Researcher: Methionine keeps turning up in this site, lining the helices with flexible, greasy side chains. The target is a DUF2059 domain-containing protein from Rhodobacterales, possibly just one domain of it, and the binder is a nanobody.

Target sequence: MLRSVLYLGLLTAAPAFAQSAAQEARFADAMRAMEAQTFTFYTTVDPRFEQLLTPVADNPAYRESQRCVLARIEDEGGSEMLEEYIAAMEVQGDTEITSLIDLAANLPDVMISDLIFAASTECGPMSFTTDQMATSEFTELMADPAIMQGLMGE

Starting nanobody: QVQLQESGGGSVQAGGSLKLSCAASGRTYSIEFMGWFRQAPGQDREFVATISRGGRTHYADSVKGRFTISRDNAKNTGYLQMNSLKPEDTAVYYCAAIQLVPSIPGAMVPYWGQGTQVTVSS

Here is the predicted structure of the unmutated complex.
Amino acid sequence: MLRSVLYLGLLTAAPAFAQSAAQEARFADAMRAMEAQTFTFYTTVDPRFEQLLTPVADNPAYRESQRCVLARIEDEGGSEMLEEYIAAMEVQGDTEITSLIDLAANLPDVMISDLIFAASTECGPMSFTTDQMATSEFTELMADPAIMQGLMGE
Amino acid sequence: QVQLQESGGGSVQAGGSLKLSCAASGRTYSIEFMGWFRQAPGQDREFVATISRGGRTHYADSVKGRFTISRDNAKNTGYLQMNSLKPEDTAVYYCAAIQLVPSIPGAMVPYWGQGTQVTVSS
């Protein structure tokens, strides 16, 4: 009677995955929101940033690199830490950026933990933005004292 | 959190040399730019030099040919070699760094050091 029902569940067991489709959708929305706020802030400091920064939040390879990060968080930090990370990203996506110094000072620990460091190094999501920032035009803009002071919120 | 610790400041005679160091520690992820600014008494903070992760450098006109910025990416440490020092170079020298935070796409987060005094006597 009950024993047959239990074996049906085991026969359909999925292979391990990092996160649910719902968690992935929430994360993607948070990434888009944070990217939009970051680019708005940079463009407010100087409009030349608009031409130098390309959105990556919907780039399929970037999203795959971020899935890699989420899988590492769940594997090493557990499902509770994964949910905490996604929720923290959602809060940051709803938070206006007016100073990068204040942003850095107020990031929750789950977003900047050693696990996030290690996962990001392994999974490589930053390579999508570091290439944009390596151009001569970007580096020359960053040498302007007014730009540096504006980014720091001074 | 990232902390920047400057060292190598001090007093020298005009024409002398100093080498400043700036060690970044804490939760360093990807320090894309390191740089030096300076502030003399009664003046605004002024740009001195910057270096990208890839080694591209920029200098203020007032220091070109006399100062050299470099970095060791493995140590997260930047250096400013200051040669042919002039009394006008007297200032507090601040290290600056900008890192990418992997949790926030495109976010460059800036940091300042606490400063090191450089005094050049005539």

Modeller: All structures and outcomes here are computed, with each effect judged by comparing scores of predicted interfaces rather than by measurement. Numbering runs sequentially along each chain, without an antibody scheme. Every mutation is in the binder and is compared with the current lead, initially the starting design.

Researcher: Take Ser103 to Pro, in CDR3. The serine hydrogen-bonds to the target's Tyr85 and Met111 backbone, and lies against Met89 and Met111.

Modeller: The candidate ranks level with the current lead, which stays. Proline keeps both methionine contacts but forms neither hydrogen bond, so those bonds seem dispensable here.

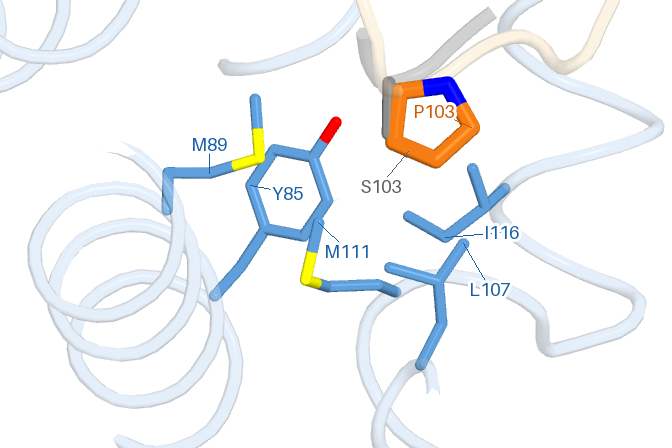
Ser103 to Pro near target Tyr85, Met89 and Met111, with the old side chain gray, the new one orange and target residues blue. The close-ups each come from a single predicted structure, whose polar contacts are dashed; some don't hold up in repeat predictions, and the text doesn't count them.

Researcher: What about Ala107 to Gly, also in CDR3? The alanine only grazes target Thr38 and Tyr42.

Modeller: The score is much the same, and the alanine stays. Glycine just brushes Thr38, while gains and losses elsewhere may cancel out. The methyl group apparently contributes little.

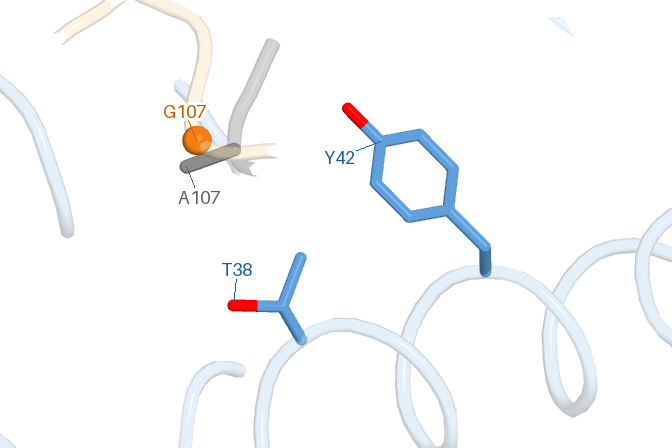
Ala107 to Gly beside target Thr38 and Tyr42.

Researcher: And Gly106 to Tyr? That glycine's backbone hydrogen-bonds to target Tyr42.

Modeller: It ranks no higher or lower, so it isn't adopted. Tyrosine preserves that bond, adds one to the target's Thr54 backbone, and reaches Phe39, Leu53, Thr129, Gln132 and Met133. There seems to be room for a ring, but the contacts don't explain why filling it earns nothing.

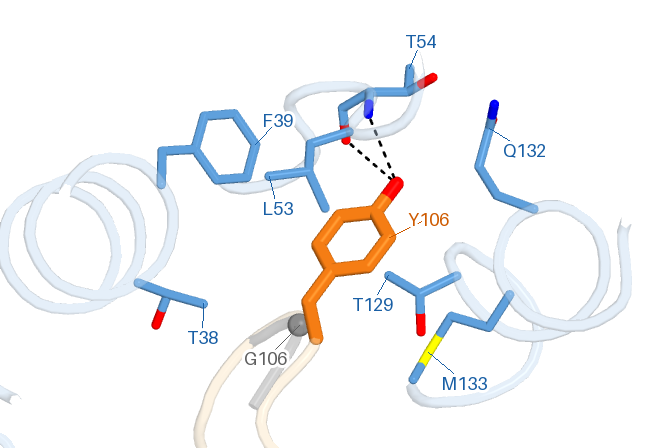
Gly106 to Tyr among target Phe39, Leu53, Thr54 and Met133.

Researcher: Suppose we change Ser103 to Leu, replacing the serine bonded to target Tyr85 and Met111.

Modeller: That is a tie, leaving the current lead in place. Leucine gives up the hydrogen bonds and settles against target Val69, Tyr85, Ile116 and Pro125. Nonpolar contact may compensate for the lost polar ones.

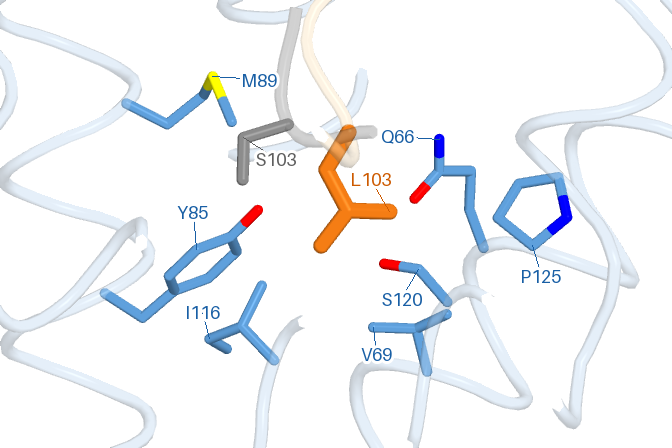
Ser103 to Leu with target Val69, Tyr85, Ile116 and Pro125.

Researcher: In CDR1, Glu32 rests against target Thr130. How does Glu32 to Leu fare?

Modeller: It ranks lower and is dropped. Leucine still touches Thr130 and adds target Met133, so lost contact isn't the explanation. This spot may prefer a carboxylate, which can interact with water or the threonine hydroxyl.

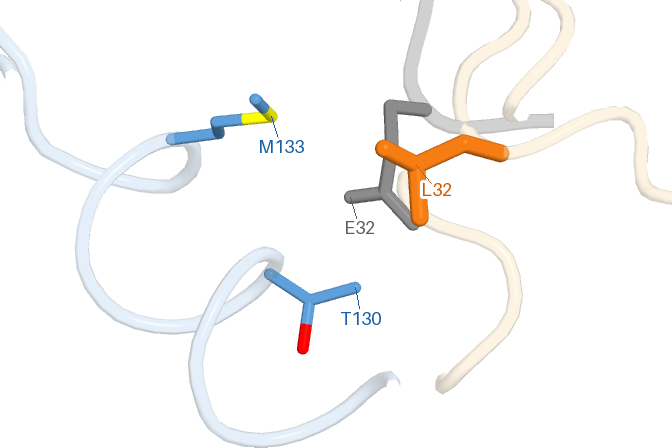
Glu32 to Leu next to target Thr130 and Met133.

Researcher: Back in CDR3, Val109 leans on target Ala104. What does Val109 to Ser do?

Modeller: The ranking hardly moves, and valine is retained. Serine makes only glancing contact with Ala104, which suggests that this small hydrophobic contact matters little in the starting design.

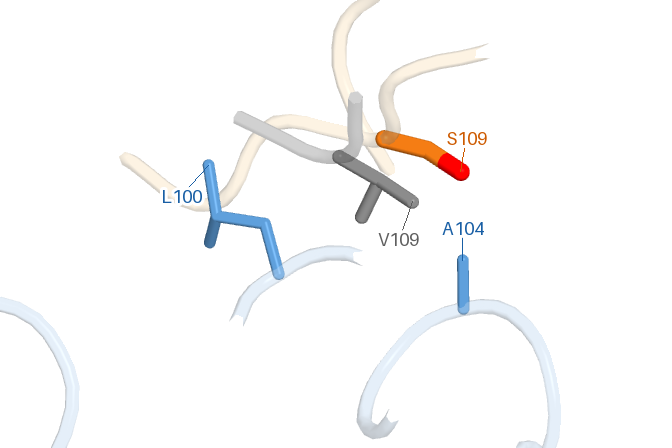
Val109 to Ser near target Leu100 and Ala104.

Researcher: Consider Tyr111 to Gln. This CDR3 tyrosine skims target Ala104 and Met152.

Modeller: The two are comparable by the score, so nothing is carried forward. Glutamine keeps only a faint touch on Met152. The ring is probably too peripheral to be missed.

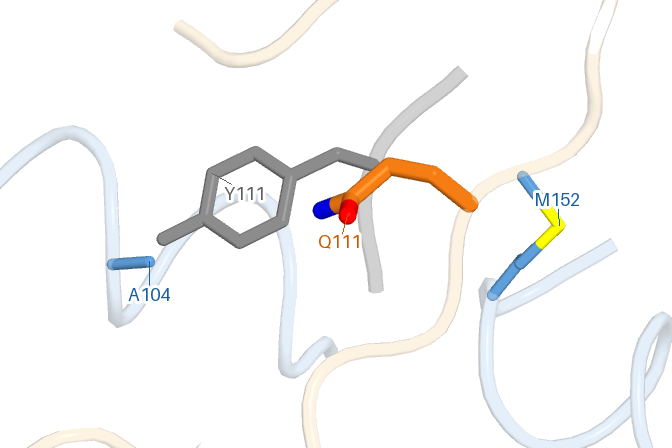
Tyr111 to Gln beside target Ala104 and Met152.

Researcher: What of Val109 to Trp, where the valine meets target Ala104?

Modeller: This candidate is inferior by the score and is set aside. Tryptophan spreads over target Ala104, Leu107 and Ile112, but the binder's Ile104 loses Leu107, and its Glu32 and His58 lose target Thr130 and Thr139. The bulky ring may unsettle the wider fit.

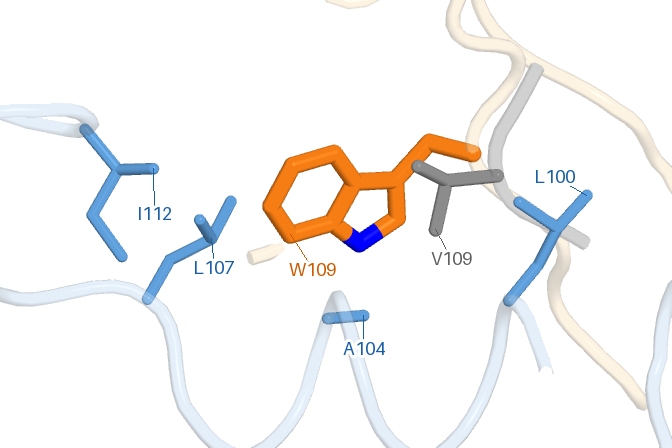
Val109 to Trp with target Ala104, Leu107 and Ile112.

Researcher: Val101, in CDR3, touches target Leu107. What happens with Val101 to Tyr?

Modeller: It ranks higher and becomes the current lead. Tyrosine covers target Ala104, Leu107 and Ile112. The binder's Pro102 also gains target Ile116, and its Tyr29 hydrogen-bonds to the Ile112 backbone, though its Glu32 eases away from Thr130. A broad ring probably suits this hydrophobic patch when presented from position 101.

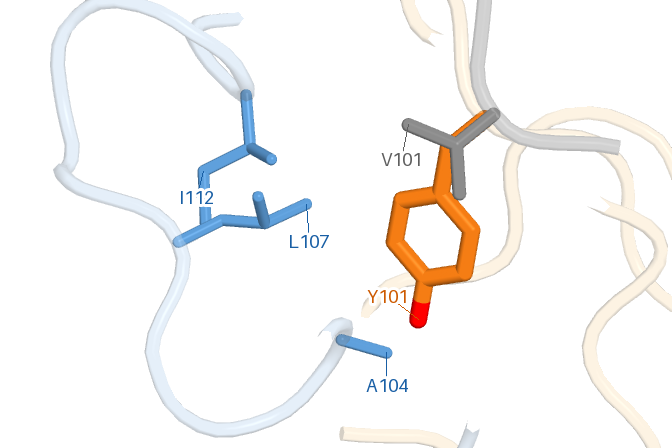
Val101 to Tyr with target Ala104, Leu107 and Ile112.

Researcher: With Tyr101 in the binder, Val109 contacts target Leu100 and Ala104. How about Val109 to Thr?

Modeller: The candidate ranks far lower, so valine remains. Threonine keeps Ala104 but loses Leu100, and the binder's Pro102 and Tyr111 part from target Ile116 and Ile101. A hydroxyl may be unwelcome against that leucine. Serine was tolerated before Tyr101 arrived, so any such penalty may depend on the surrounding loop.

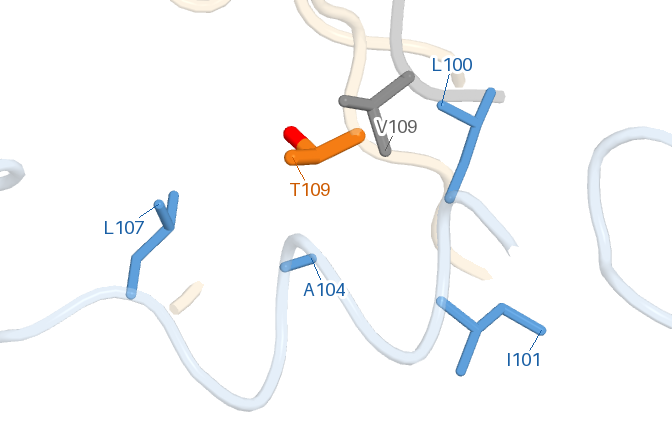
Val109 to Thr among target Leu100, Ile101 and Ala104.

Researcher: Then Glu32 to Thr? The glutamate now has only slight contact with target Thr130 and Met133.

Modeller: By the score it is greatly inferior, and it is discarded. Threonine sits against Met133, while the binder's Arg45 and Pro102 lose target Pro145 and Ile116. Like leucine, it is shorter and uncharged, so glutamate's reach or charge may matter. The local contacts don't account for so large a drop.

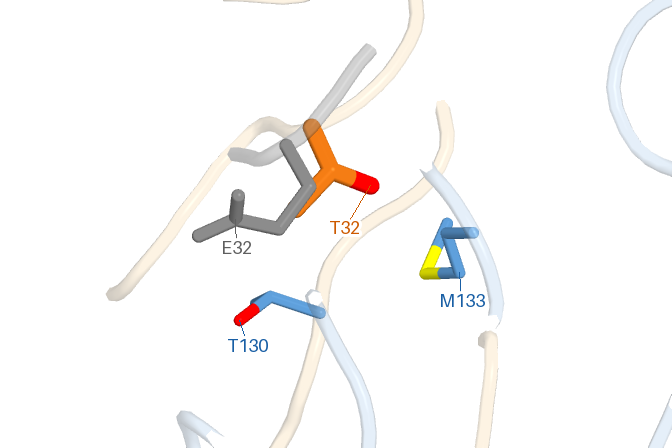
Glu32 to Thr near target Thr130 and Met133.

Researcher: Pro110 in CDR3 nestles among target Leu100, Met148, Leu151 and Met152. What comes of Pro110 to Val?

Modeller: Valine ranks lower, and proline stays. Of those partners, only Met152 remains. Proline's compact ring probably fits this hydrophobic cluster while holding the loop's backbone in shape.

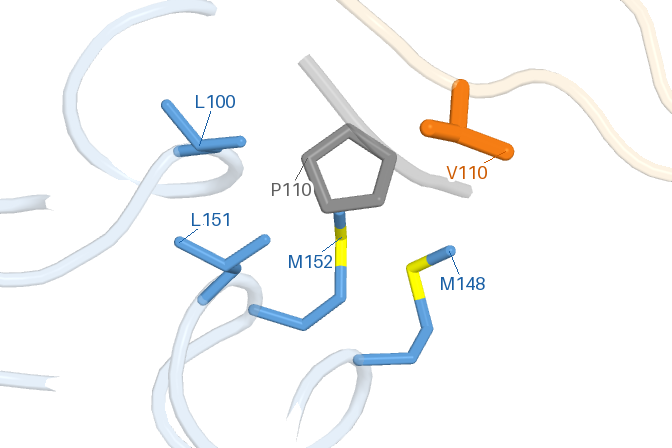
Pro110 to Val with target Leu100, Met148, Leu151 and Met152.

Researcher: And Ser103 to Tyr? In the current lead, the serine touches and hydrogen-bonds to target Tyr85.

Modeller: The result is inferior by the score and isn't kept. The new ring leaves Tyr85 for target Met111 and Ile116, and binder contacts with Met126, Thr139 and Pro145 disappear. Proline and leucine shed the hydrogen bond without penalty in the starting design, so bulk is the likelier problem.

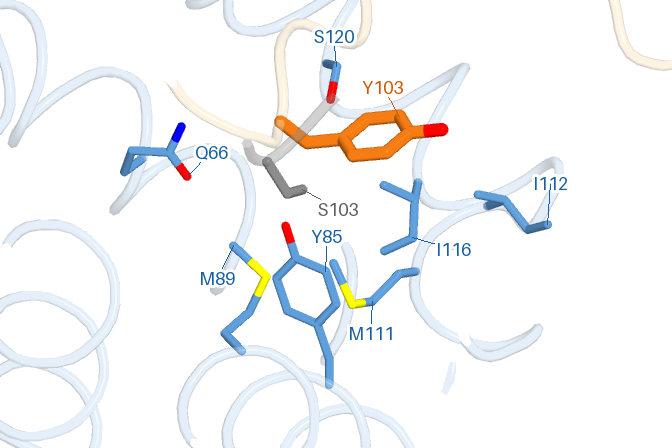
Ser103 to Tyr with target Tyr85, Met111 and Ile116.

Researcher: Phe33, in CDR1, lies against target Met133. Where does Phe33 to Gln place?

Modeller: It ranks higher, making it the current lead. Glutamine scarcely reaches Met133, and the binder's Ile98 picks up that contact. Removing the ring may let CDR3 settle against the methionine, though the contacts alone don't establish why this helps.

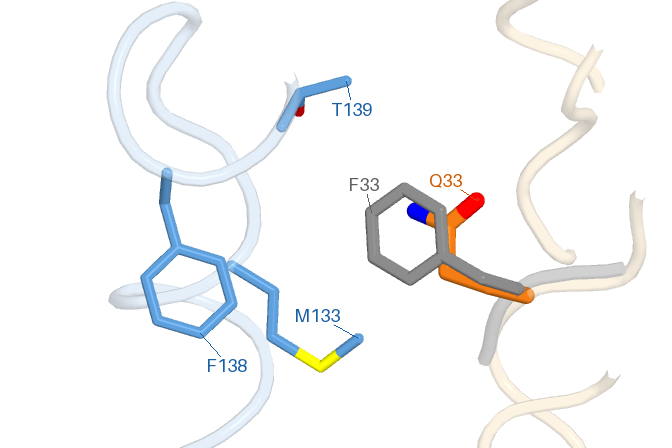
Phe33 to Gln near target Met133, Phe138 and Thr139.

Researcher: What about Ile98 to Leu? That CDR3 isoleucine now touches target Met133 and Met142.

Modeller: This one is superior by the score and takes over as the current lead. Leucine keeps only Met142. Elsewhere, the binder's Glu32 gains a hydrogen bond to target Thr130, and its Gly106 backbone gains one to Thr38. Its Ile104 trades target Met34 for Ala104. Moving the side chain's branch away from the backbone may let the loops seat better.

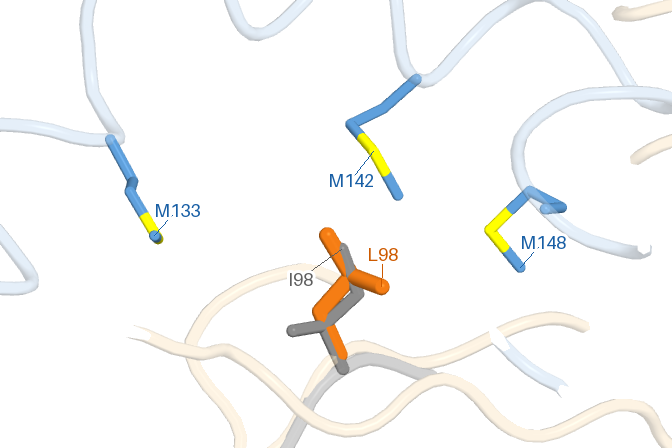
Ile98 to Leu with target Met133, Met142 and Met148.

Researcher: Ser30 in CDR1 is at the fringe of target Met126. What is the effect of Ser30 to Asn?

Modeller: The ranking is essentially unchanged, so serine stays. Asparagine makes fuller contact with Met126, but the hydrogen bonds to target Thr130 and Thr38 are lost. The gain and losses may offset each other.

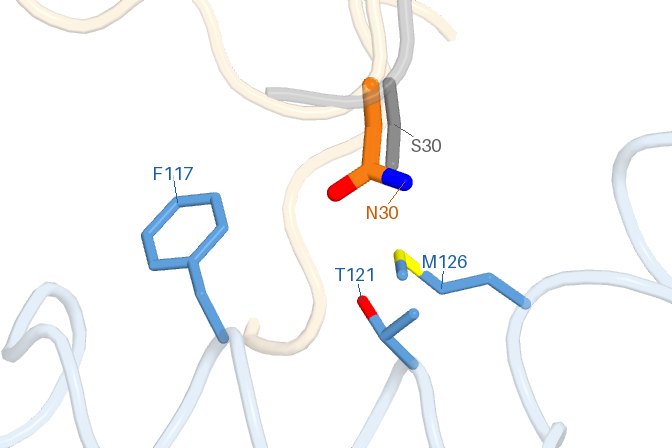
Ser30 to Asn near target Phe117, Thr121 and Met126.

Researcher: How does Tyr101 to His compare? The tyrosine now rests mainly on target Ala104.

Modeller: Histidine ranks lower and is not adopted. It contacts target Leu107 instead, while the binder's Pro102 loses Ile116 and the hydrogen bonds to target Thr130 and Tyr85 disappear. Like valine, it is smaller than tyrosine and may support the loop less well, and its polarity probably suits this patch poorly.

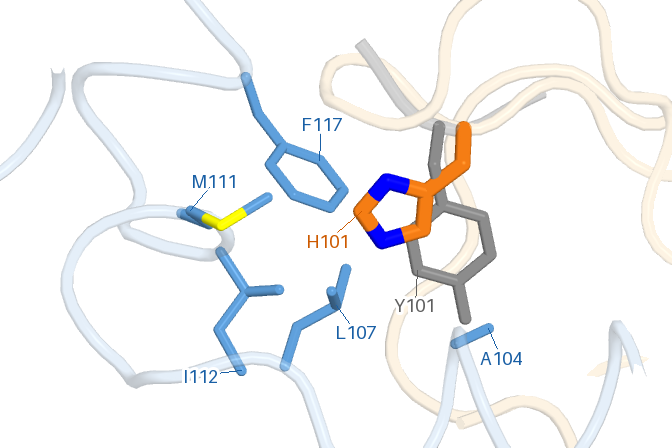
Tyr101 to His with target Ala104, Leu107 and Ile112.

Researcher: Which design is best overall?

Modeller: The one combining Val101 to Tyr, Phe33 to Gln and Ile98 to Leu. It ranks far higher than the starting design and its interface is predicted with confidence, though whether it really binds is unknown.

Final nanobody: QVQLQESGGGSVQAGGSLKLSCAASGRTYSIEQMGWFRQAPGQDREFVATISRGGRTHYADSVKGRFTISRDNAKNTGYLQMNSLKPEDTAVYYCAALQLYPSIPGAMVPYWGQGTQVTVSS

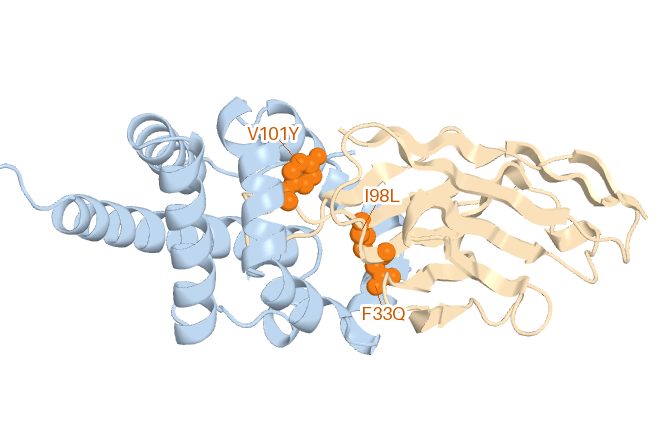
The final complex, with the target pale blue, the binder pale orange and side chains that differ from the start as orange spheres.

Researcher: So what does this target want from a binder?

Modeller: The predictions favor a largely hydrophobic CDR3 fitted between its helices. At binder position 101 they prefer tyrosine, beside target Ala104; at 98, leucine against Met142; at 109, valine against Leu100 and Ala104; and at 110, proline in the cluster around Met148 and Leu151. The binder's Pro102, Ile104 and Pro105 add nonpolar contacts, and the loop's backbone hydrogen-bonds to target Thr38 and Tyr42, although those three side chains were never varied.

In CDR1, the predictions favor glutamate at 32, facing target Thr130, and glutamine over phenylalanine at 33. Binder positions 30, 106, 107 and 111 tolerate the one substitution tried at each, and 103 accepts serine, proline or leucine.

They disfavor tyrosine at 103, tryptophan or threonine at 109, valine at 110, histidine at 101, and leucine or threonine at 32. Extra contacts alone don't reliably raise the ranking, so each side chain is best judged by how the whole interface settles around it.